Designing a minibinder against a DUF3850 domain-containing protein

The surface our binder covers is a largely hydrophobic patch of strands and neighbouring loops, where aromatic and aliphatic side chains lie beside a few polar groups. It belongs to a DUF3850 domain-containing protein from Bradyrhizobium elkanii.

The target sequence is: MTEHVLKCWPVYFDALASGMKNFEVRKDDRGFQKGDTLLLQRTRPNDLYRVETDYHGKVCHELRFAINWILTGGQFGIEPGYVVLALHRLAMPAVVSSSPKPFVKDQAHRERIEKGE

We start from this 70-residue minibinder: SKRIDEIIRQYDPDDIPFGRVISKGGLKDVAKNPNPRALISELLQFARAINARQFVEFLEQLEEAIAEEQ

Predicted starting complex, target first:
Amino acid sequence: MTEHVLKCWPVYFDALASGMKNFEVRKDDRGFQKGDTLLLQRTRPNDLYRVETDYHGKVCHELRFAINWILTGGQFGIEPGYVVLALHRLAMPAVVSSSPKPFVKDQAHRERIEKGE
Amino acid sequence: SKRIDEIIRQYDPDDIPFGRVISKGGLKDVAKNPNPRALISELLQFARAINARQFVEFLEQLEEAIAEEQ
Repeated sequence: MTEHVLKCWPVYFDALASGMKNFEVRKDDRGFQKGDTLLLQRTRPNDLYRVETDYHGKVCHELRFAINWILTGGQFGIEPGYVVLALHRLAMPAVVSSSPKPFVKDQAHRERIEKGE
Repeated sequence: SKRIDEIIRQYDPDDIPFGRVISKGGLKDVAKNPNPRALISELLQFARAINARQFVEFLEQLEEAIAEEQ
């Protein structure tokens, strides 16, 4: 099973995030198959071709879906070479970090100490 | 047929989630297909997969009309 990393424009990403939308229309340039997963990365509202990142340069808005069903284009008015993917929302996987000492944990720990005094 | 045409005429893609992907022309082509029930079945499987209840109801009406004309 393959995970496909794709950009997603804010309007479609936000609709998927809310659950109002649970499908995606895509050019079938990746050989999408049932059981594959999509990792969708929200693009910037002011630059739809660039993935939105936080101040550290990390991708900050992602959604993961399983592909439950595929409707092949060339029928029903759908352009040949395109597919419609029926999507089921998945949990984001836990961040796999090599162990040691994430900078963020030290800041949270410091805040707890300051409040206790 | 008149019933199939009436059902498709009432299709409003703005009232049905997913509806803008499927055109009225594409639905009319279903009635012309040598195996229209296979095409409707494929659409129904997809519509059910995305929980598009209104679209499922629409497709079931269309399926029934196609079956009555066979």

Every complex here is a computed model, and every binding outcome is a prediction drawn from such models, not a measurement.

At the outset, the binder's fourth helix lies across target Trp69, Leu71 and Ala86. Its second helix meets target Phe23 and Val25, while the following loop and the third and fourth helices gather around target Phe76. Each new design is made from, and compared with, the best so far, which we call the working design.

We begin in the binder's fourth helix with Leu39 to Pro and Ile50 to Met. This design underperforms in silico, so we keep the original. Pro39 still touches target Phe76. Met50 retains the backbone hydrogen bond to target Asn22 but stops packing against that residue. The lost packing could matter, as could proline's tendency to strain a helix.

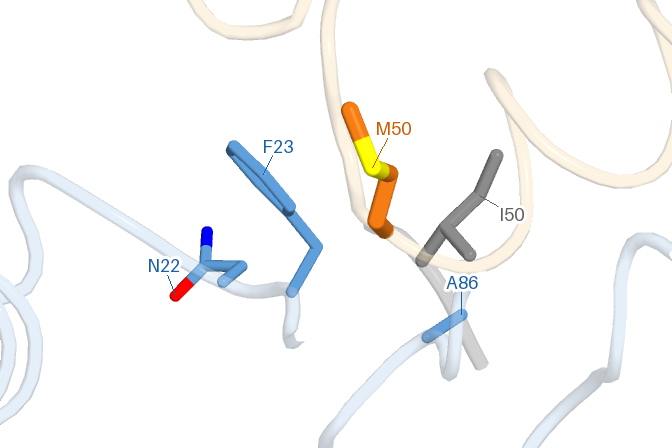
Binder Ile50 to Met, with the old side chain gray, the new one orange, and target Asn22, Phe23 and Ala86 blue. The close-ups each come from a single predicted structure, whose polar contacts are dashed; the description keeps to bonds found in a majority of the models.

Next come Asn33 to Ser, in a binder loop, and Gln54 to Ser, in the fifth helix. The computed result is about level, and neither swap is kept. Neither position holds a steady target contact before or after, which may explain the indifference.

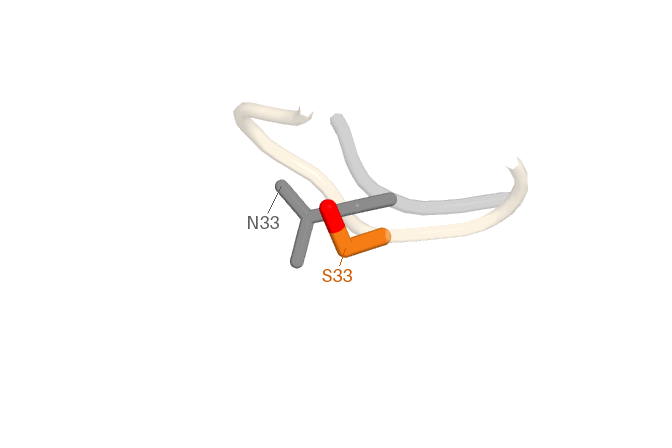
Binder Asn33 to Ser, with no target residue near enough to draw.

Now take Gln10 to Arg in the binder's first helix and Gln45 to Glu in the fourth. The pair outperforms in silico and enters the working design. Position 10 has no lasting contact with the target, and position 45 rests on target Trp69 with either side chain. The contacts leave this gain unexplained.

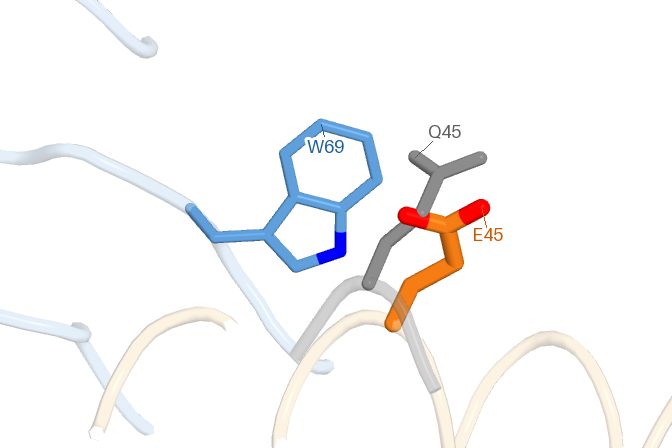
Binder Gln45 to Glu beside target Trp69.

With Glu42 to Asn and Phe46 to Leu, both in the fourth helix, the binder underperforms by a wide margin in silico. The shorter Asn42 loses the hydrogen bond to target Gln75 and only grazes Trp69 and Leu71. Leu46 still reaches target Trp69, Leu71, Val84 and Ala86, but no longer Leu85. Binder Leu39, Leu43 and Ala49 also lose contacts, although Ser23 gains a hydrogen bond. The smaller side chains together seem to loosen the helix's fit, and we drop both.

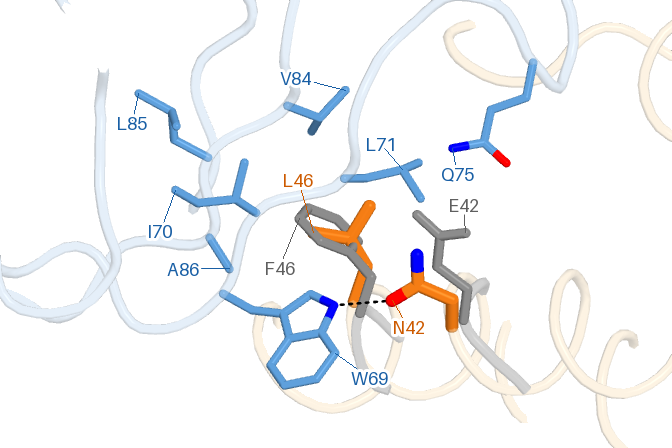
Binder Phe46 to Leu and Glu42 to Asn, with target residues including Trp69, Leu71, Gln75 and Leu85.

In the same helix, we try Leu39 to Lys and Leu44 to Lys. This outperforms the working design in silico, and both swaps carry forward. Lys39 keeps the contact with target Phe76 and adds a hydrogen bond to Gln75. Lysine plausibly suits this spot because its carbon chain can lie against a ring while its tip reaches a polar partner. Position 44 has no steady target contact, but may share the credit.

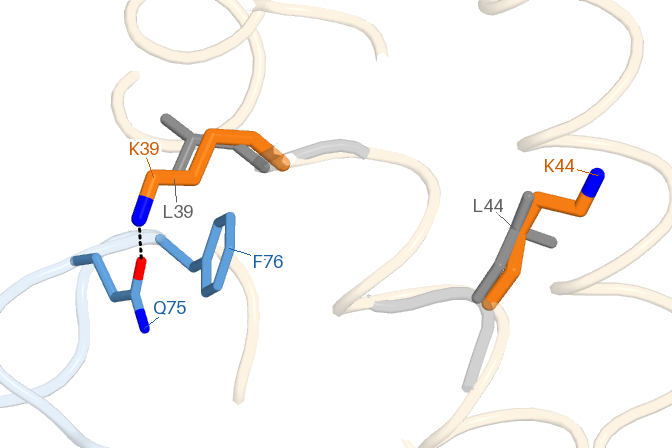
Binder Leu39 to Lys and Leu44 to Lys, with target Gln75 and Phe76.

The next design combines Phe18 to Arg, in the binder's second helix, with Leu43 to Met, in the fourth. It underperforms badly in silico and is set aside. Before the swaps, Phe18 lies against target Phe23 and Val84, and Leu43 against Leu71 and Phe76. Afterwards, the binder cannot be placed reliably. A charge on a hydrophobic patch is a likely cause, though methionine may contribute.

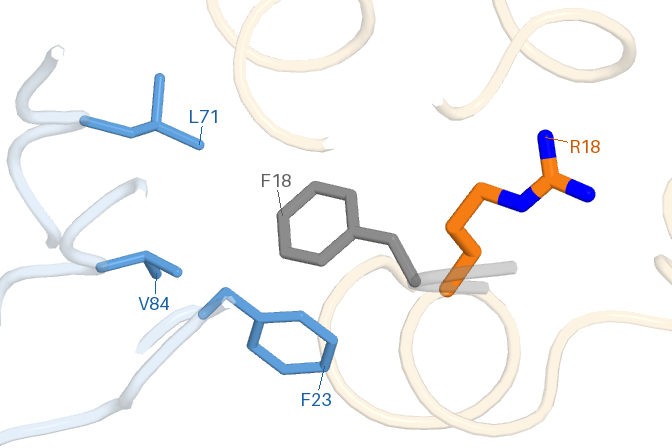
Binder Phe18 to Arg, laid onto the earlier pose, near target Phe23, Leu71 and Val84.

What about Val21 to Lys in the binder's second helix, with Ala49 to Tyr in the fourth? In silico, the design underperforms heavily, and we leave it. Val21 nestles among target Phe23, Val25 and Ile78, whereas lysine packs only against Val25, with a backbone hydrogen bond to Ile78. Tyr49 keeps target Trp69 and also reaches Asn68. The new contacts apparently cannot offset the lost hydrophobic packing, or the tyrosine's bulk has its own cost.

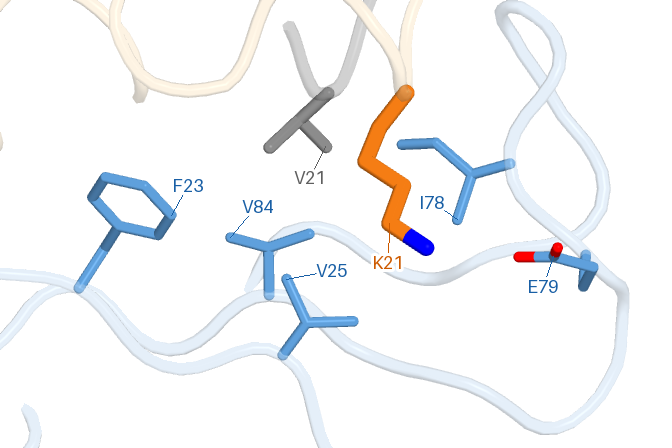
Binder Val21 to Lys among target Phe23, Val25, Ile78, Glu79 and Val84.

Arg37 to Lys and Glu45 to Gln, both in the binder's fourth helix, roughly match the working design in silico and are not adopted. Position 37 makes no steady contact, and Gln45 leans on target Trp69 as glutamate does. Since this restores the original glutamine, a negative charge here looks dispensable.

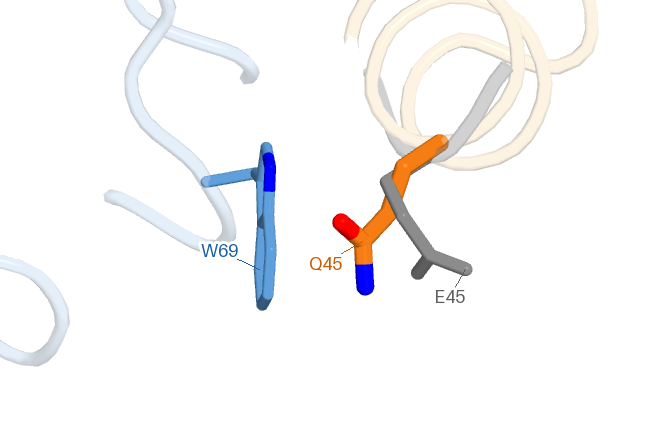
Binder Glu45 to Gln next to target Trp69.

Staying on that helix, we pair Glu42 to Gln with Glu45 to Asp. The design underperforms in silico, so both glutamates stay. Gln42 still touches target Leu71 but gives up contact with Phe76 and the hydrogen bond to Gln75, while Asp45 remains on Trp69. That points toward position 42, although aspartate is also a poorer helix former than glutamate.

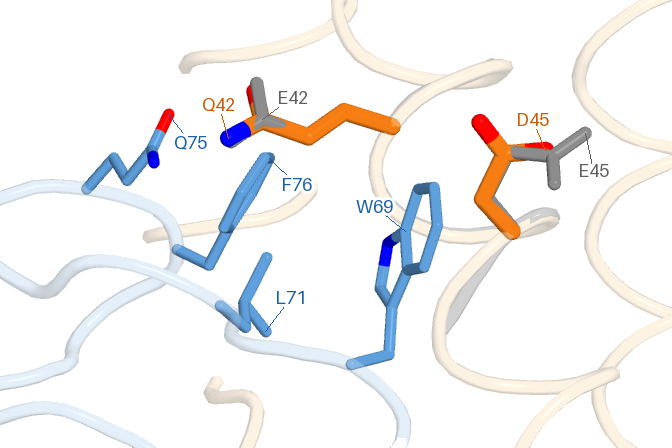
Binder Glu42 to Gln and Glu45 to Asp, with the old binder laid onto the new pose, beside target Trp69, Leu71, Gln75 and Phe76.

Here is a single swap in the fourth helix, Leu43 to Trp. It greatly underperforms in silico and is discarded. Leucine fits against target Leu71 and Phe76, but with tryptophan no dependable arrangement of the complex emerges. Both are hydrophobic, so the trouble is probably size and shape.

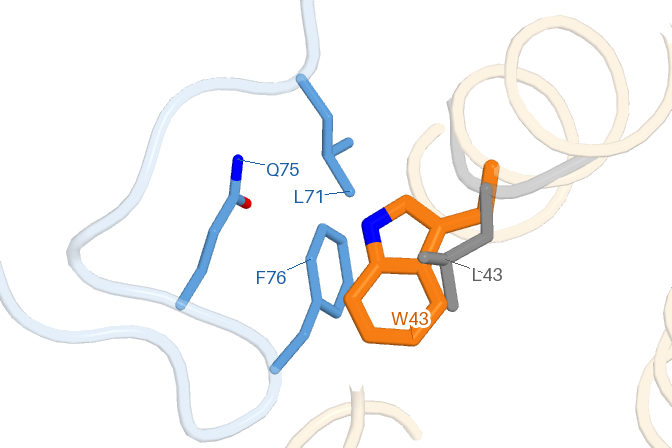
Binder Leu43 to Trp, overlaid on the earlier pose, with target Leu71, Gln75 and Phe76.

Combining binder Glu42 to Gln with Phe46 to Asp gives a design that underperforms sharply in silico, and we keep neither swap. Its placement on the target is uncertain. In the working design, Glu42 hydrogen bonds to target Gln75, and Phe46 spans Trp69, Leu71, Val84, Leu85 and Ala86. A short, charged aspartate would presumably cover that surface poorly and be costly to bury.

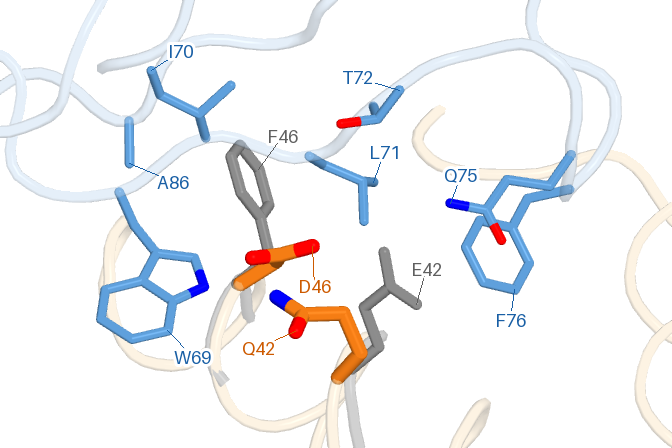
Binder Phe46 to Asp and Glu42 to Gln, laid onto the earlier pose, with target residues including Trp69, Leu71 and Gln75.

We turn to Glu45 to Tyr and Ile50 to Tyr, again in the fourth helix. These underperform by a large margin in silico and are dropped. Glu45 rests on target Trp69 and Ile50 against Asn22, Phe23 and Ala86, but the tyrosine version finds no convincing pose. Its rings may crowd the interface, though we cannot say which matters more.

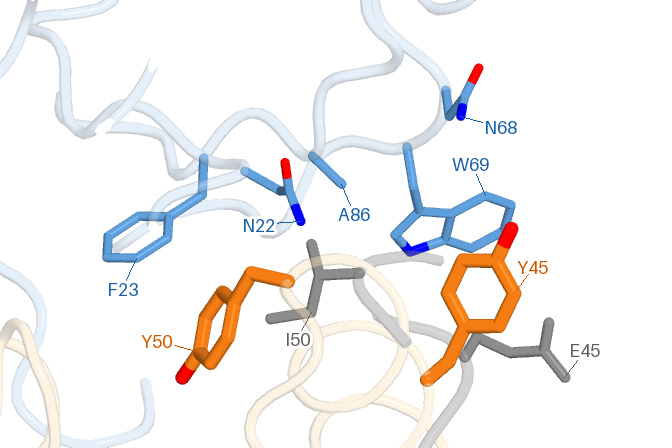
Binder Ile50 to Tyr and Glu45 to Tyr, with target Asn22, Phe23, Asn68, Trp69 and Ala86.

On its own, binder Phe46 to Lys underperforms severely in silico, so phenylalanine stays. The ring that bridges the target's strands, from Trp69 and Leu71 to Ala86, is gone, and the binder has no trustworthy position. This swap isolates position 46. Together with the leucine and aspartate designs, it suggests a need for a broad, nonpolar side chain.

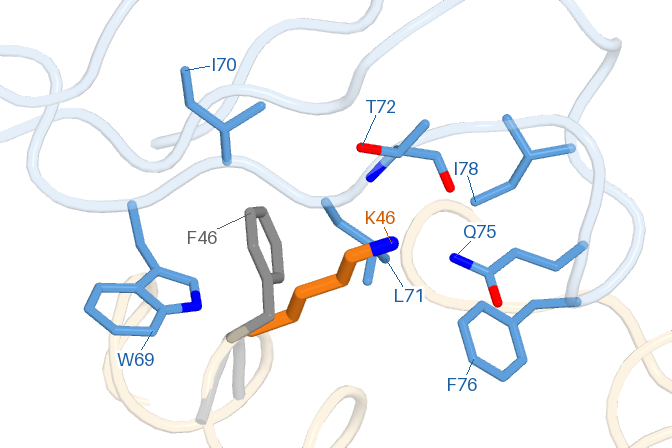
Binder Phe46 to Lys, superimposed on the earlier pose, with target residues including Trp69, Ile70 and Leu71.

Now consider Val30 to Ala in the binder's third helix and Ser41 to Glu in the fourth. The result outperforms in silico and becomes the working design. Ala30 still touches target Phe76, position 41 has no steady contact either way, and binder Leu43 loses its contact with target Leu71. The contacts offer no clear reason for the gain. Both new residues favor helices more than the old ones do, which might help.

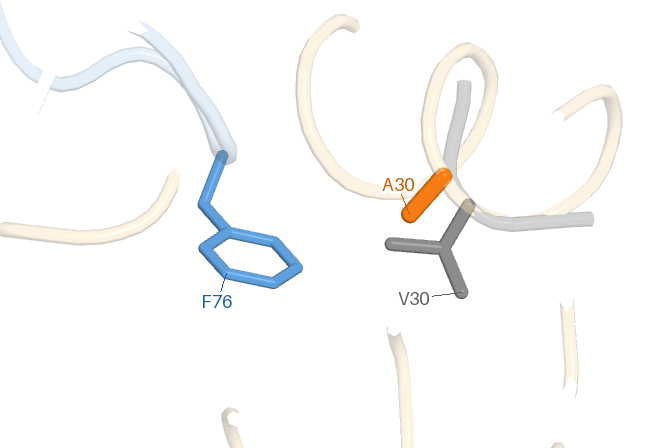
Binder Val30 to Ala beside target Phe76.

Val21 to Met, in the binder's second helix, comes with Ile22 to Tyr in the adjoining loop. In silico this strongly underperforms, and the working design stands. The original pair covers target Phe23, Val25, Phe76 and Ile78, whereas the new design cannot be positioned with confidence. The larger side chains may not fit where compact, branched ones do.

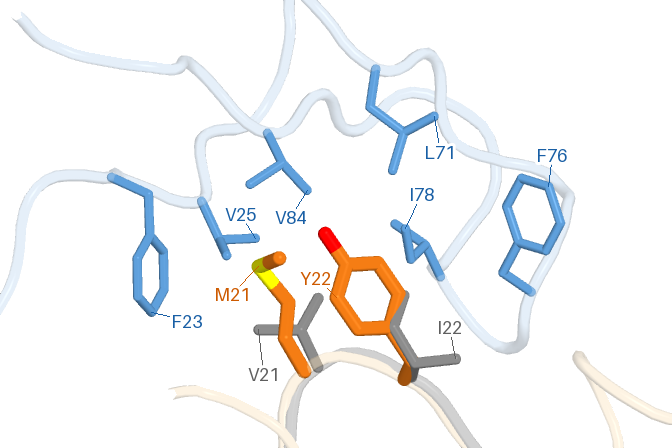
Binder Val21 to Met and Ile22 to Tyr, laid onto the earlier pose, with target residues including Phe23, Val25, Phe76 and Ile78.

Swapping Asp12 to Leu, in a binder loop, gives a design that outperforms in silico, and we keep it. Neither side chain holds a steady target contact. Elsewhere, binder Pro17 and Phe46 gain contact with target Phe23, while binder Ile22 loses target Ile78. The effect appears indirect, perhaps through a loop adjustment that changes how the binder sits.

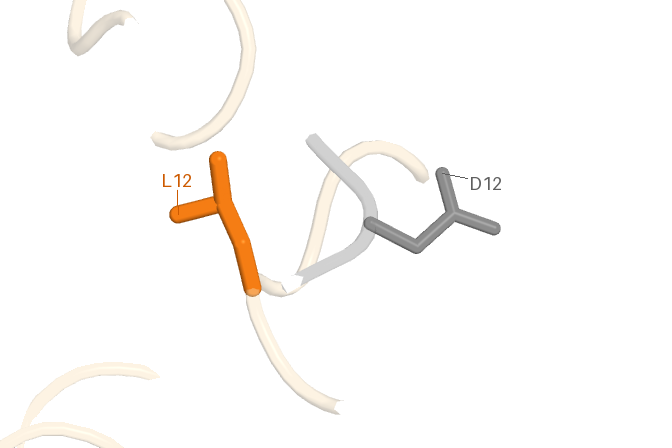
Binder Asp12 to Leu, with no target residue close enough to show.

This is the best design overall, and it far outperforms the starting binder in silico, with a confidently predicted interface. It carries Gln10 to Arg, Asp12 to Leu, Val30 to Ala, Leu39 to Lys, Ser41 to Glu, Leu44 to Lys and Gln45 to Glu.

Its sequence is: SKRIDEIIRRYLPDDIPFGRVISKGGLKDAAKNPNPRAKIEELKEFARAINARQFVEFLEQLEEAIAEEQ

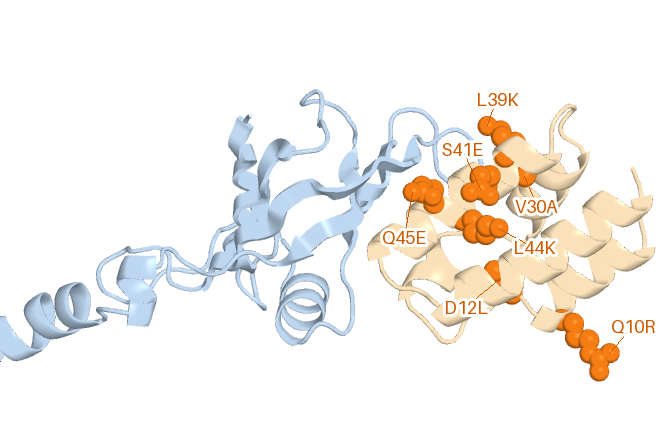
The whole final complex, with the target pale blue, the binder pale orange, and side chains that differ from the start as orange spheres.

So what does this target want? The predictions favor a closely fitted hydrophobic centre, with binder Phe46 across the target's strands and Leu43 against target Phe76. On the evidence of paired swaps, they also favor an aromatic ring at binder position 18 and compact, branched side chains at 21, 22 and 50. Alanine suffices at 30.

At the rim, they favor binder Lys39 and Glu42, which combine packing with hydrogen bonds to target Gln75, and accept glutamate or glutamine at 45. The backbones of binder Ser23 and Ile50 add hydrogen bonds to target Phe76 and Asn22, respectively. Positions outside the interface are worth exploring. Within the hydrophobic centre, the predictions argue against adding charge, shrinking Phe46, or replacing snug aliphatic side chains with bulky rings.